# Editing a nanobody against a Burkholderiaceae carrier domain

The target was a carrier domain-containing protein from Burkholderiaceae: MSLSMNNKGIESKVIEIVARTFDVDQSEITMDTIAADVDGWDSLAHATLVIRLEKNFNTTLDLKKASAAQSLGDIVSLIEASIK

The starting nanobody, numbered sequentially along its chain, was: QVQLQESGGGLVQAGGSLRLSCAASGHTSSIQVMGWFRQAPGKEREFVGAILLRFGVTSYADSVKDRFTISRDNAKNTVYLEMNNLKPEDTAVYYCAASLEPPLSGLEERDVDYWGQGTQVTVSS

Backbone model:
């Protein structure tokens, strides 16, 4: 049974995964963070990040929207939509 | 329980082109990445390129960038390596590789879960 997570719980978890994925400090990451702000966040890494998020949240994200996401906030919104 | 079968290898003159295929069979739904490695006589096996099957995103070794192209046909569980402007230095046994985990950067040999048997490519000068 998936426990209902509020937006702040989802944001916190996404920040943790992004920080771990790209080896950056969680304090440097916000919902406005874009790939250009993070070293190593190219298209291959983005696809890998999406797969890691899907596994963590036990969900499947819309591939077109996930590929087009520009900010971390966009990613969080996709996760919220997929979980409900 | 994945098997990989390469085809399309052969002899080609320098400057020529060749297309390799790798068909996957078995438990293919768990494969996240497919790619190519090569091993020239007396050298260690080296990464050539890879594709994330779900997204179609590719990565290539610098030595083949702009000459080699990887594409996929997910319906056939097949990836292709199109090699253009071939050089004698490209002579090697080419191995198809598959991984169940996506990489952050190119595919490393230790991350490969399944290997093909290899197909010989010989580029004559």
């Amino acid at each position: 049974m998936s426990l209902s997570m509020n937006n702040k719980g989802i944001e916190s978890k996404v920040i943790e995964i992004v920080a771990r994925t790209f080896d950056v400090d969680q304090s440097e990451i916000t919902m406005d963070t874009i790939a250009a702000d993070v070293d190593g966040w190219d298209s291959l890494a983005h696809a890998t990040l999406v797969i890691r998020l899907e596994k963590n949240f036990n969900t499947t994200l819309d591939l077109k929207k996930a590929s087009a996401a520009q900010s971390l906030g966009d990613i969080v919104s996709l996760i919220e939509a997929s979980i409900k | 329980q994945v098997q990989l079968q390469e085809s399309g290898g052969g002899l080609v003159q320098a400057g020529g082109s060749l297309r390799l295929s790798c068909a996957a069979s078995g438990h293919t739904s768990s494969i996240q990445v497919m790619g190519w490695f090569r091993q020239a006589p007396g050298k260690e096996r080296e990464f050539v390129g890879a594709i994330l099957l779900r997204f179609g995103v590719t990565s290539y070794a610098d030595s083949v960038k702009d000459r080699f192209t990887i594409s996929r046909d997910n319906a056939k569980n097949t990836v292709y390596l199109e090699m253009n402007n071939l050089k004698p230095e490209d002579t090697a046994v080419y191995y198809c590789a598959a991984s169940l985990e996506p990489p952050l950067s190119g595919l490393e040999e230790r991350d490969v879960d399944y290997w093909g048997q290899g197909t010989q490519v010989t580029v004559s000068s």

All structures and binding effects described here were computed, and none was measured.

1. The first edit was R54→T in CDR2, where the arginine formed a salt bridge with the target's E54 and lay against its L63. The variant was predicted to bind more weakly, so the starting design remained the template, the running best on which each edit was made. No reliable pose emerged. Threonine is short and uncharged, and probably could not replace the arginine's reach to the glutamate.

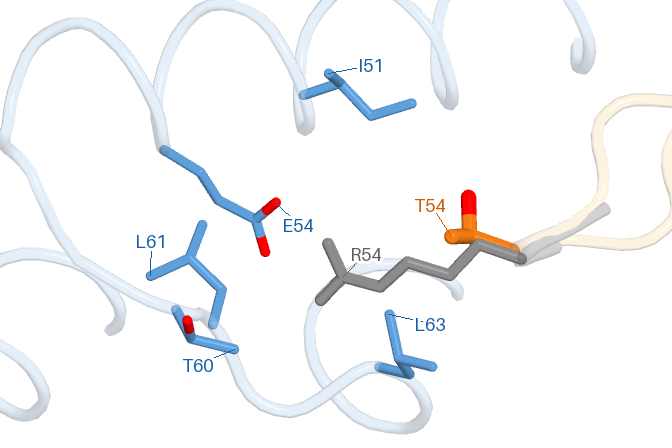
R54→T laid onto the template's pose near target E54, L61 and L63, with the old side chain gray, the new one orange and target residues blue. Each close-up shows one of several predicted models, with close polar atoms joined by dashes; the description keeps to bonds found in a majority of the models.

2. In CDR3, L104→Y replaced a leucine nestled among the target's T21, A45, T48 and R52. Predicted binding weakened, and the leucine stayed. The variant could not be placed with confidence, but a long, rigid ring with a polar tip may fit poorly where a smaller aliphatic side chain sat.

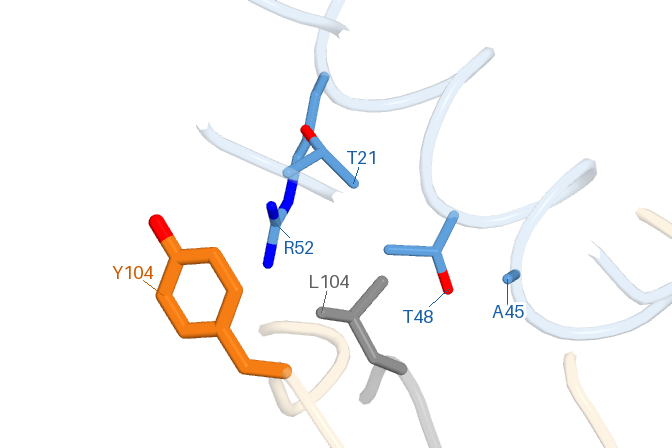
L104→Y overlaid on the template's pose, with target T21, A45, T48 and R52.

3. S105→E put a negative charge at a CDR3 position that only grazed the target's L44. The variant was predicted to bind about as well as the template and was not kept. The glutamate also just brushed L44, apparently finding no partner for its charge, while the nanobody's V57 lost contact with target S43.

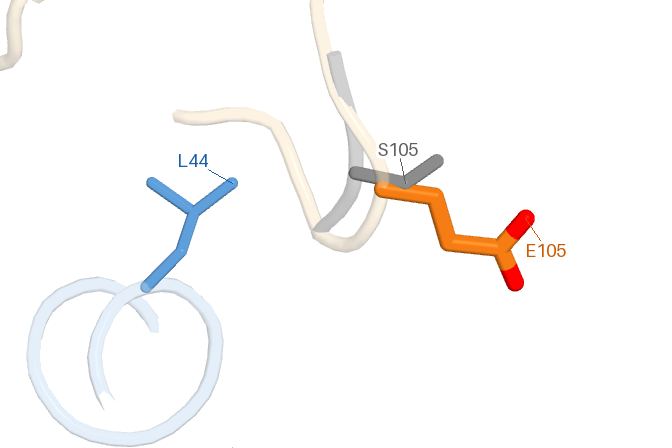
S105→E beside target L44.

4. V57→I enlarged a CDR2 valine that rested on the target's S43 and L44. Predicted binding was essentially unchanged, and the template kept its valine. Isoleucine touched S43 but no longer L44, so the extra carbon seems to have shifted the packing without improving it.

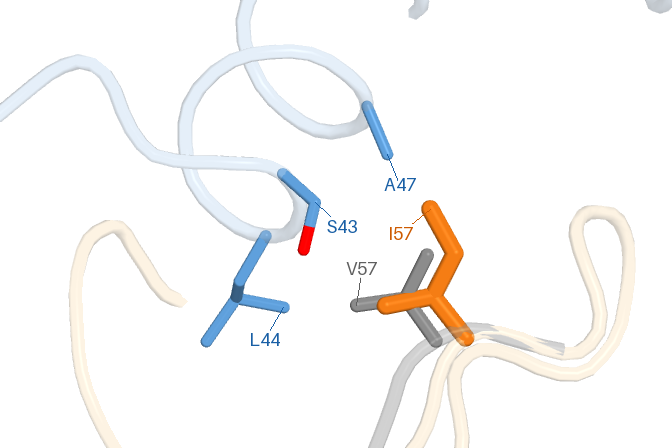
V57→I with target S43, L44 and A47.

5. R54→V returned to the arginine that paired with target E54 and touched L63. Weaker binding was predicted, and the edit was dropped. The pose was uncertain. Valine is about the size of threonine but nonpolar, so making a short side chain more hydrophobic did not appear to make up for the missing charge and length.

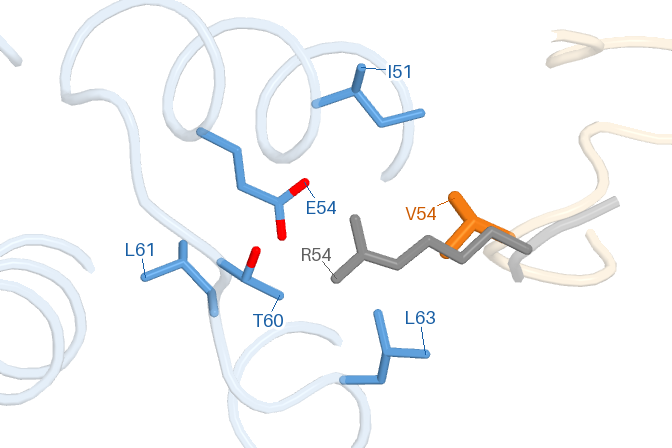
R54→V superimposed on the template's pose, near target I51, E54 and L63.

6. E101→D shortened the CDR3 glutamate that made a salt bridge with the target's K55. This variant came out roughly level in predicted binding, and the template stood. Aspartate retains the negative charge, which may explain the tolerance, but without a trustworthy pose it was unclear whether the bridge survived.

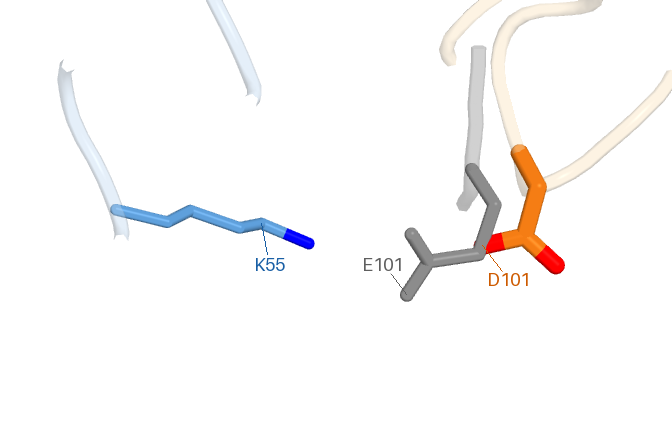
E101→D and target K55.

7. F55→D exchanged a CDR2 phenylalanine that covered the target's A47, V50, I51 and L63. The variant was predicted to bind more weakly and was set aside. It had no dependable pose. A small carboxylate would cover little of this hydrophobic patch and would be costly to pull out of water.

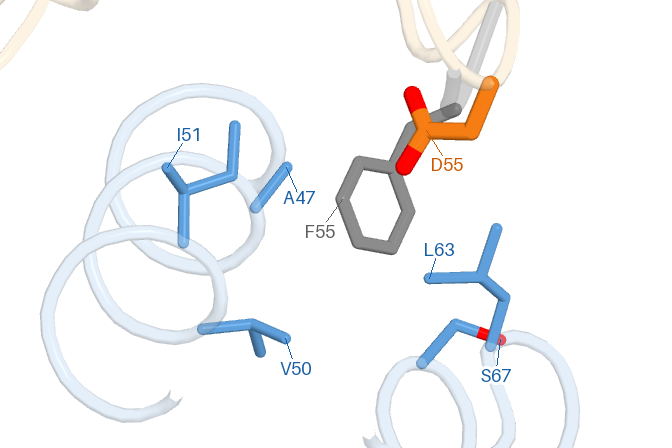
F55→D with target A47, V50, I51 and L63.

8. R54→L offered a larger hydrophobic side chain in place of the arginine contacting target E54 and L63. Binding was predicted to be weaker, so the arginine remained. The placement was again unresolved. Leucine might have suited L63, but like threonine and valine it cannot pair with a glutamate, which pointed to the salt bridge as the likely common loss.

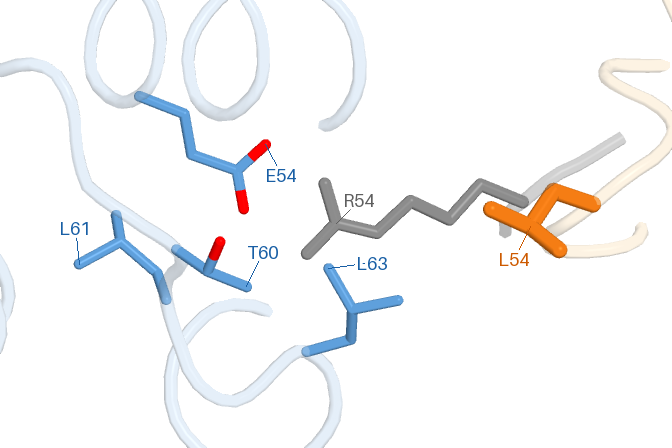
R54→L near target E54, T60, L61 and L63.

9. L100→Q changed a CDR3 leucine that had no consistent contact with the target. The variant was predicted to bind more tightly and became the template. The backbone of Q100 now hydrogen-bonded to target K55, while the nanobody's V57 drew away from target S43. Because the new bond used the main chain, glutamine may have helped indirectly, by changing how the loop sat.

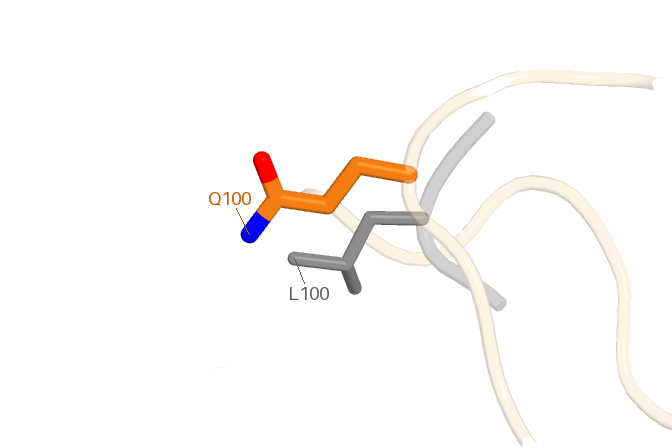
L100→Q, with no target residue close enough to be drawn.

10. In CDR2, L52→I swapped one isomer for another at a position that, in this template, touched the target's L44. Tighter binding was predicted, and the edit was carried forward. Isoleucine reached A47 as well as L44, and the nanobody's V57 regained target S43. Branching closer to the backbone probably gave a better fit against this face of the target helix.

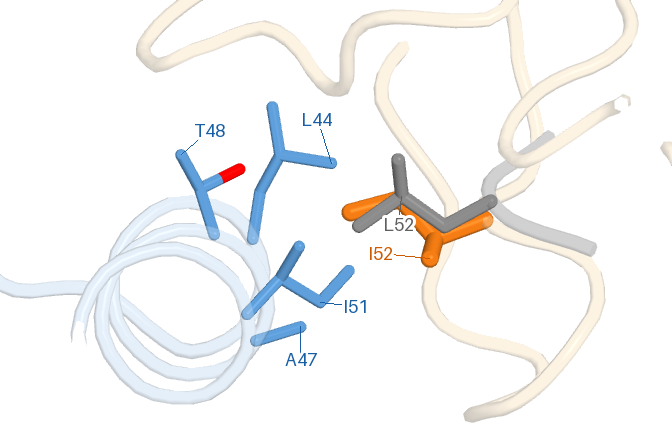
L52→I with target L44, A47, T48 and I51.

11. G106→Y added an aromatic ring to CDR3, where the glycine had made only glancing contact with target L44. This variant was predicted to bind more tightly and took over as the template. The tyrosine had no lasting contact with the target, so contacts did not explain the gain. Replacing a flexible glycine may have steadied the loop.

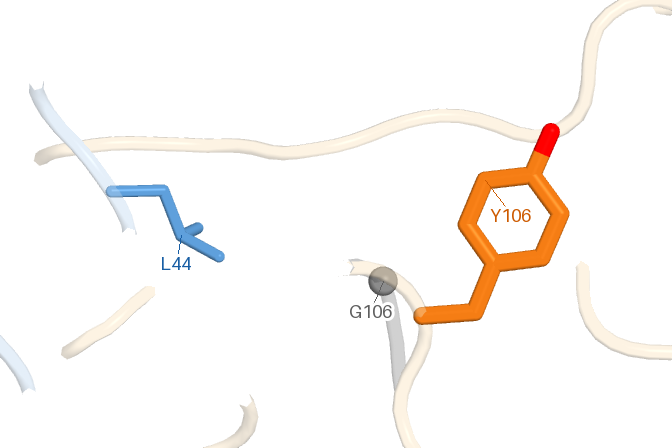
G106→Y near target L44.

12. E101→I put a hydrophobic residue in place of the glutamate paired with target K55. Predicted binding fell, and the glutamate was retained. Isoleucine made no persistent contact with the target. Together with the earlier tolerance of aspartate, this suggested that negative charge mattered here more than exact length.

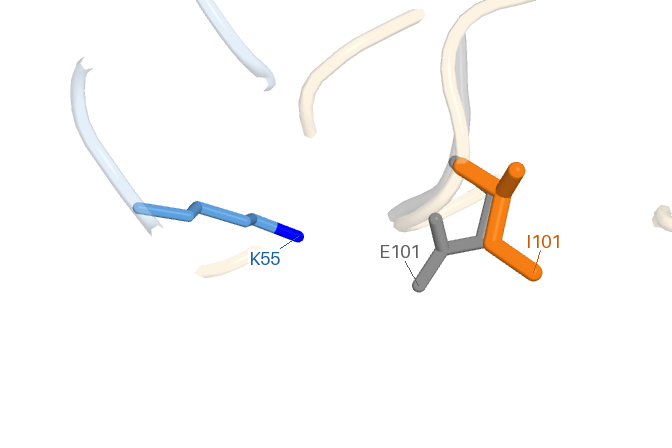
E101→I and target K55.

13. F55→L substituted a smaller nonpolar side chain for the ring lying across target A47, V50, I51 and L63. The variant was predicted to bind far more weakly and was discarded. Leucine kept A47, V50 and I51 but lost L63. Nearby, the nanobody's R54 gained packing against target E54 and L63, and its V57 against A47, without offsetting the loss. Hydrophobicity alone was apparently not enough, and the patch seemed to need the breadth of the ring.

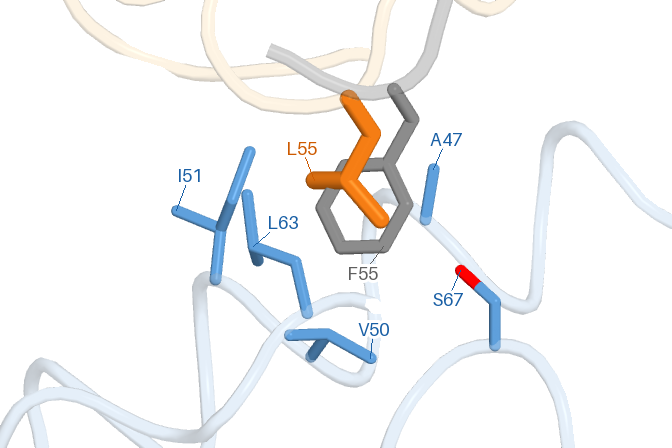
F55→L with target A47, V50, I51 and L63.

14. I52→L restored the original leucine where isoleucine touched target L44 and A47, this time with Y106 present. Much weaker binding was predicted, so isoleucine stayed. Leucine held on to L44 but lost A47. Seeing the same preference in both directions strengthened the inference that side-chain shape mattered here.

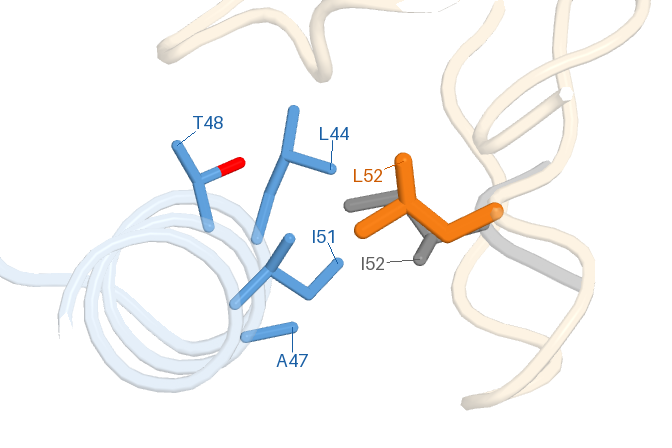
I52→L with target L44, A47, T48 and I51.

15. P103→S replaced a CDR3 proline whose backbone hydrogen-bonded to the target's T48. Predicted binding dropped sharply, and the template was unchanged. Serine made the same backbone bond, so the contacts did not account for the drop. Proline restricts the main chain, and may have held the loop in a shape ready for binding.

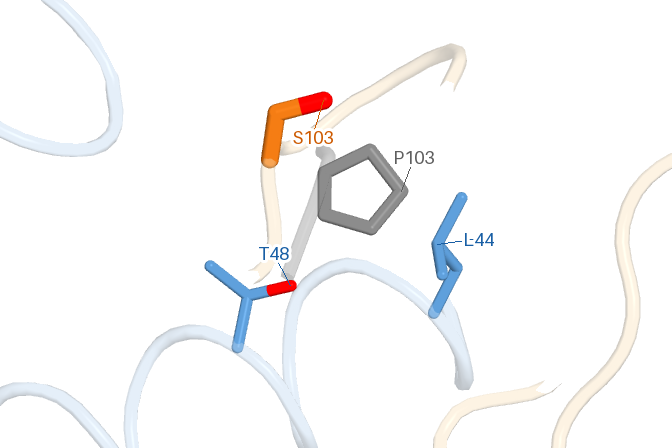
P103→S with target L44 and T48.

16. S105→K placed a positive charge at the position that skimmed target L44. The variant was predicted to bind more tightly and became the new template. Lysine still only brushed L44, and the nanobody's V57 lost target S43, leaving no contact to explain the improvement. Longer-range attraction to acidic target residues was possible, but glutamate had carried no clear penalty here in an earlier template, so that reading was tentative.

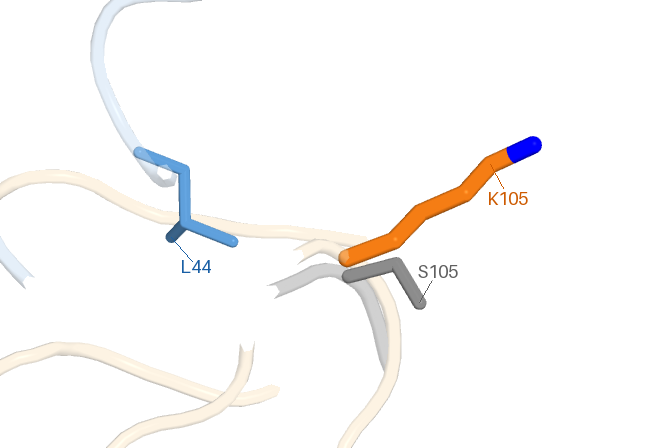
S105→K beside target L44.

17. S59→T added a methyl group to a CDR2 serine lying against target L44. Predicted binding hardly moved, and the serine was kept. Threonine made the same contact, suggesting that there was room for the methyl but little to gain from it.

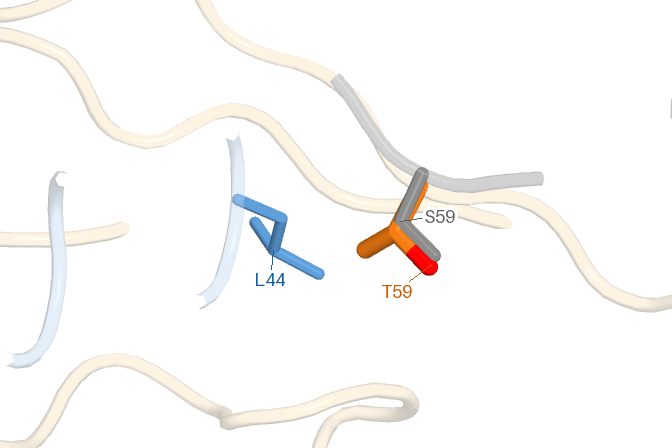
S59→T beside target L44.

The best design overall was variant 16, carrying L100→Q + L52→I + G106→Y + S105→K. It was predicted to bind far more tightly than the starting nanobody, with a confidently modelled interface.

Its sequence was: QVQLQESGGGLVQAGGSLRLSCAASGHTSSIQVMGWFRQAPGKEREFVGAIILRFGVTSYADSVKDRFTISRDNAKNTVYLEMNNLKPEDTAVYYCAASQEPPLKYLEERDVDYWGQGTQVTVSS

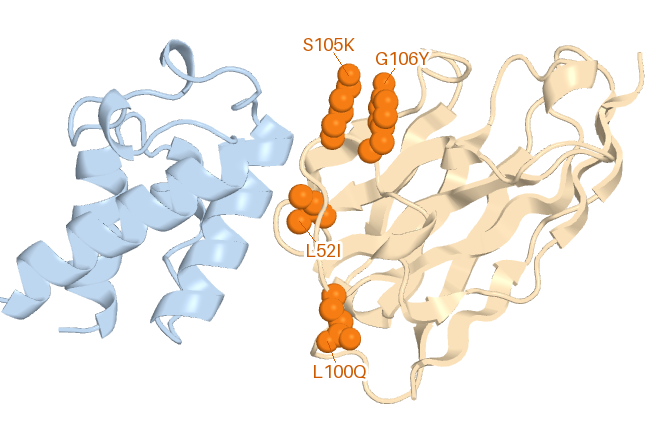
The final complex, with the target pale blue, the nanobody pale orange and side chains that differ from the start shown as orange spheres.

For this target, the predictions favored closely fitted nonpolar side chains along the helix running from S43 to K55, with complementary charges at its end. In CDR2, the nanobody's F55 spread an aromatic ring over target A47, V50, I51 and L63, and its I52 fitted target L44 and A47. In CDR3, P102 lay against target T48 and I51, P103 bonded through its backbone to T48, and L104 sat against T21, A45 and T48. The favored charges were arginine at nanobody position 54, which paired with target E54 and also bonded to the backbone of L61, and an acidic residue at 101 for target K55.

Around that core, the predictions preferred glutamine at nanobody position 100, lysine at 105 and tyrosine at 106, although direct side-chain contacts explained none of these gains. Slightly larger residues at 57 and 59, beside target L44, made little difference. The predictions weighed against removing the charge at 54 or 101, shrinking or charging F55, putting tyrosine at 104, returning to leucine at 52, and giving up the proline at 103.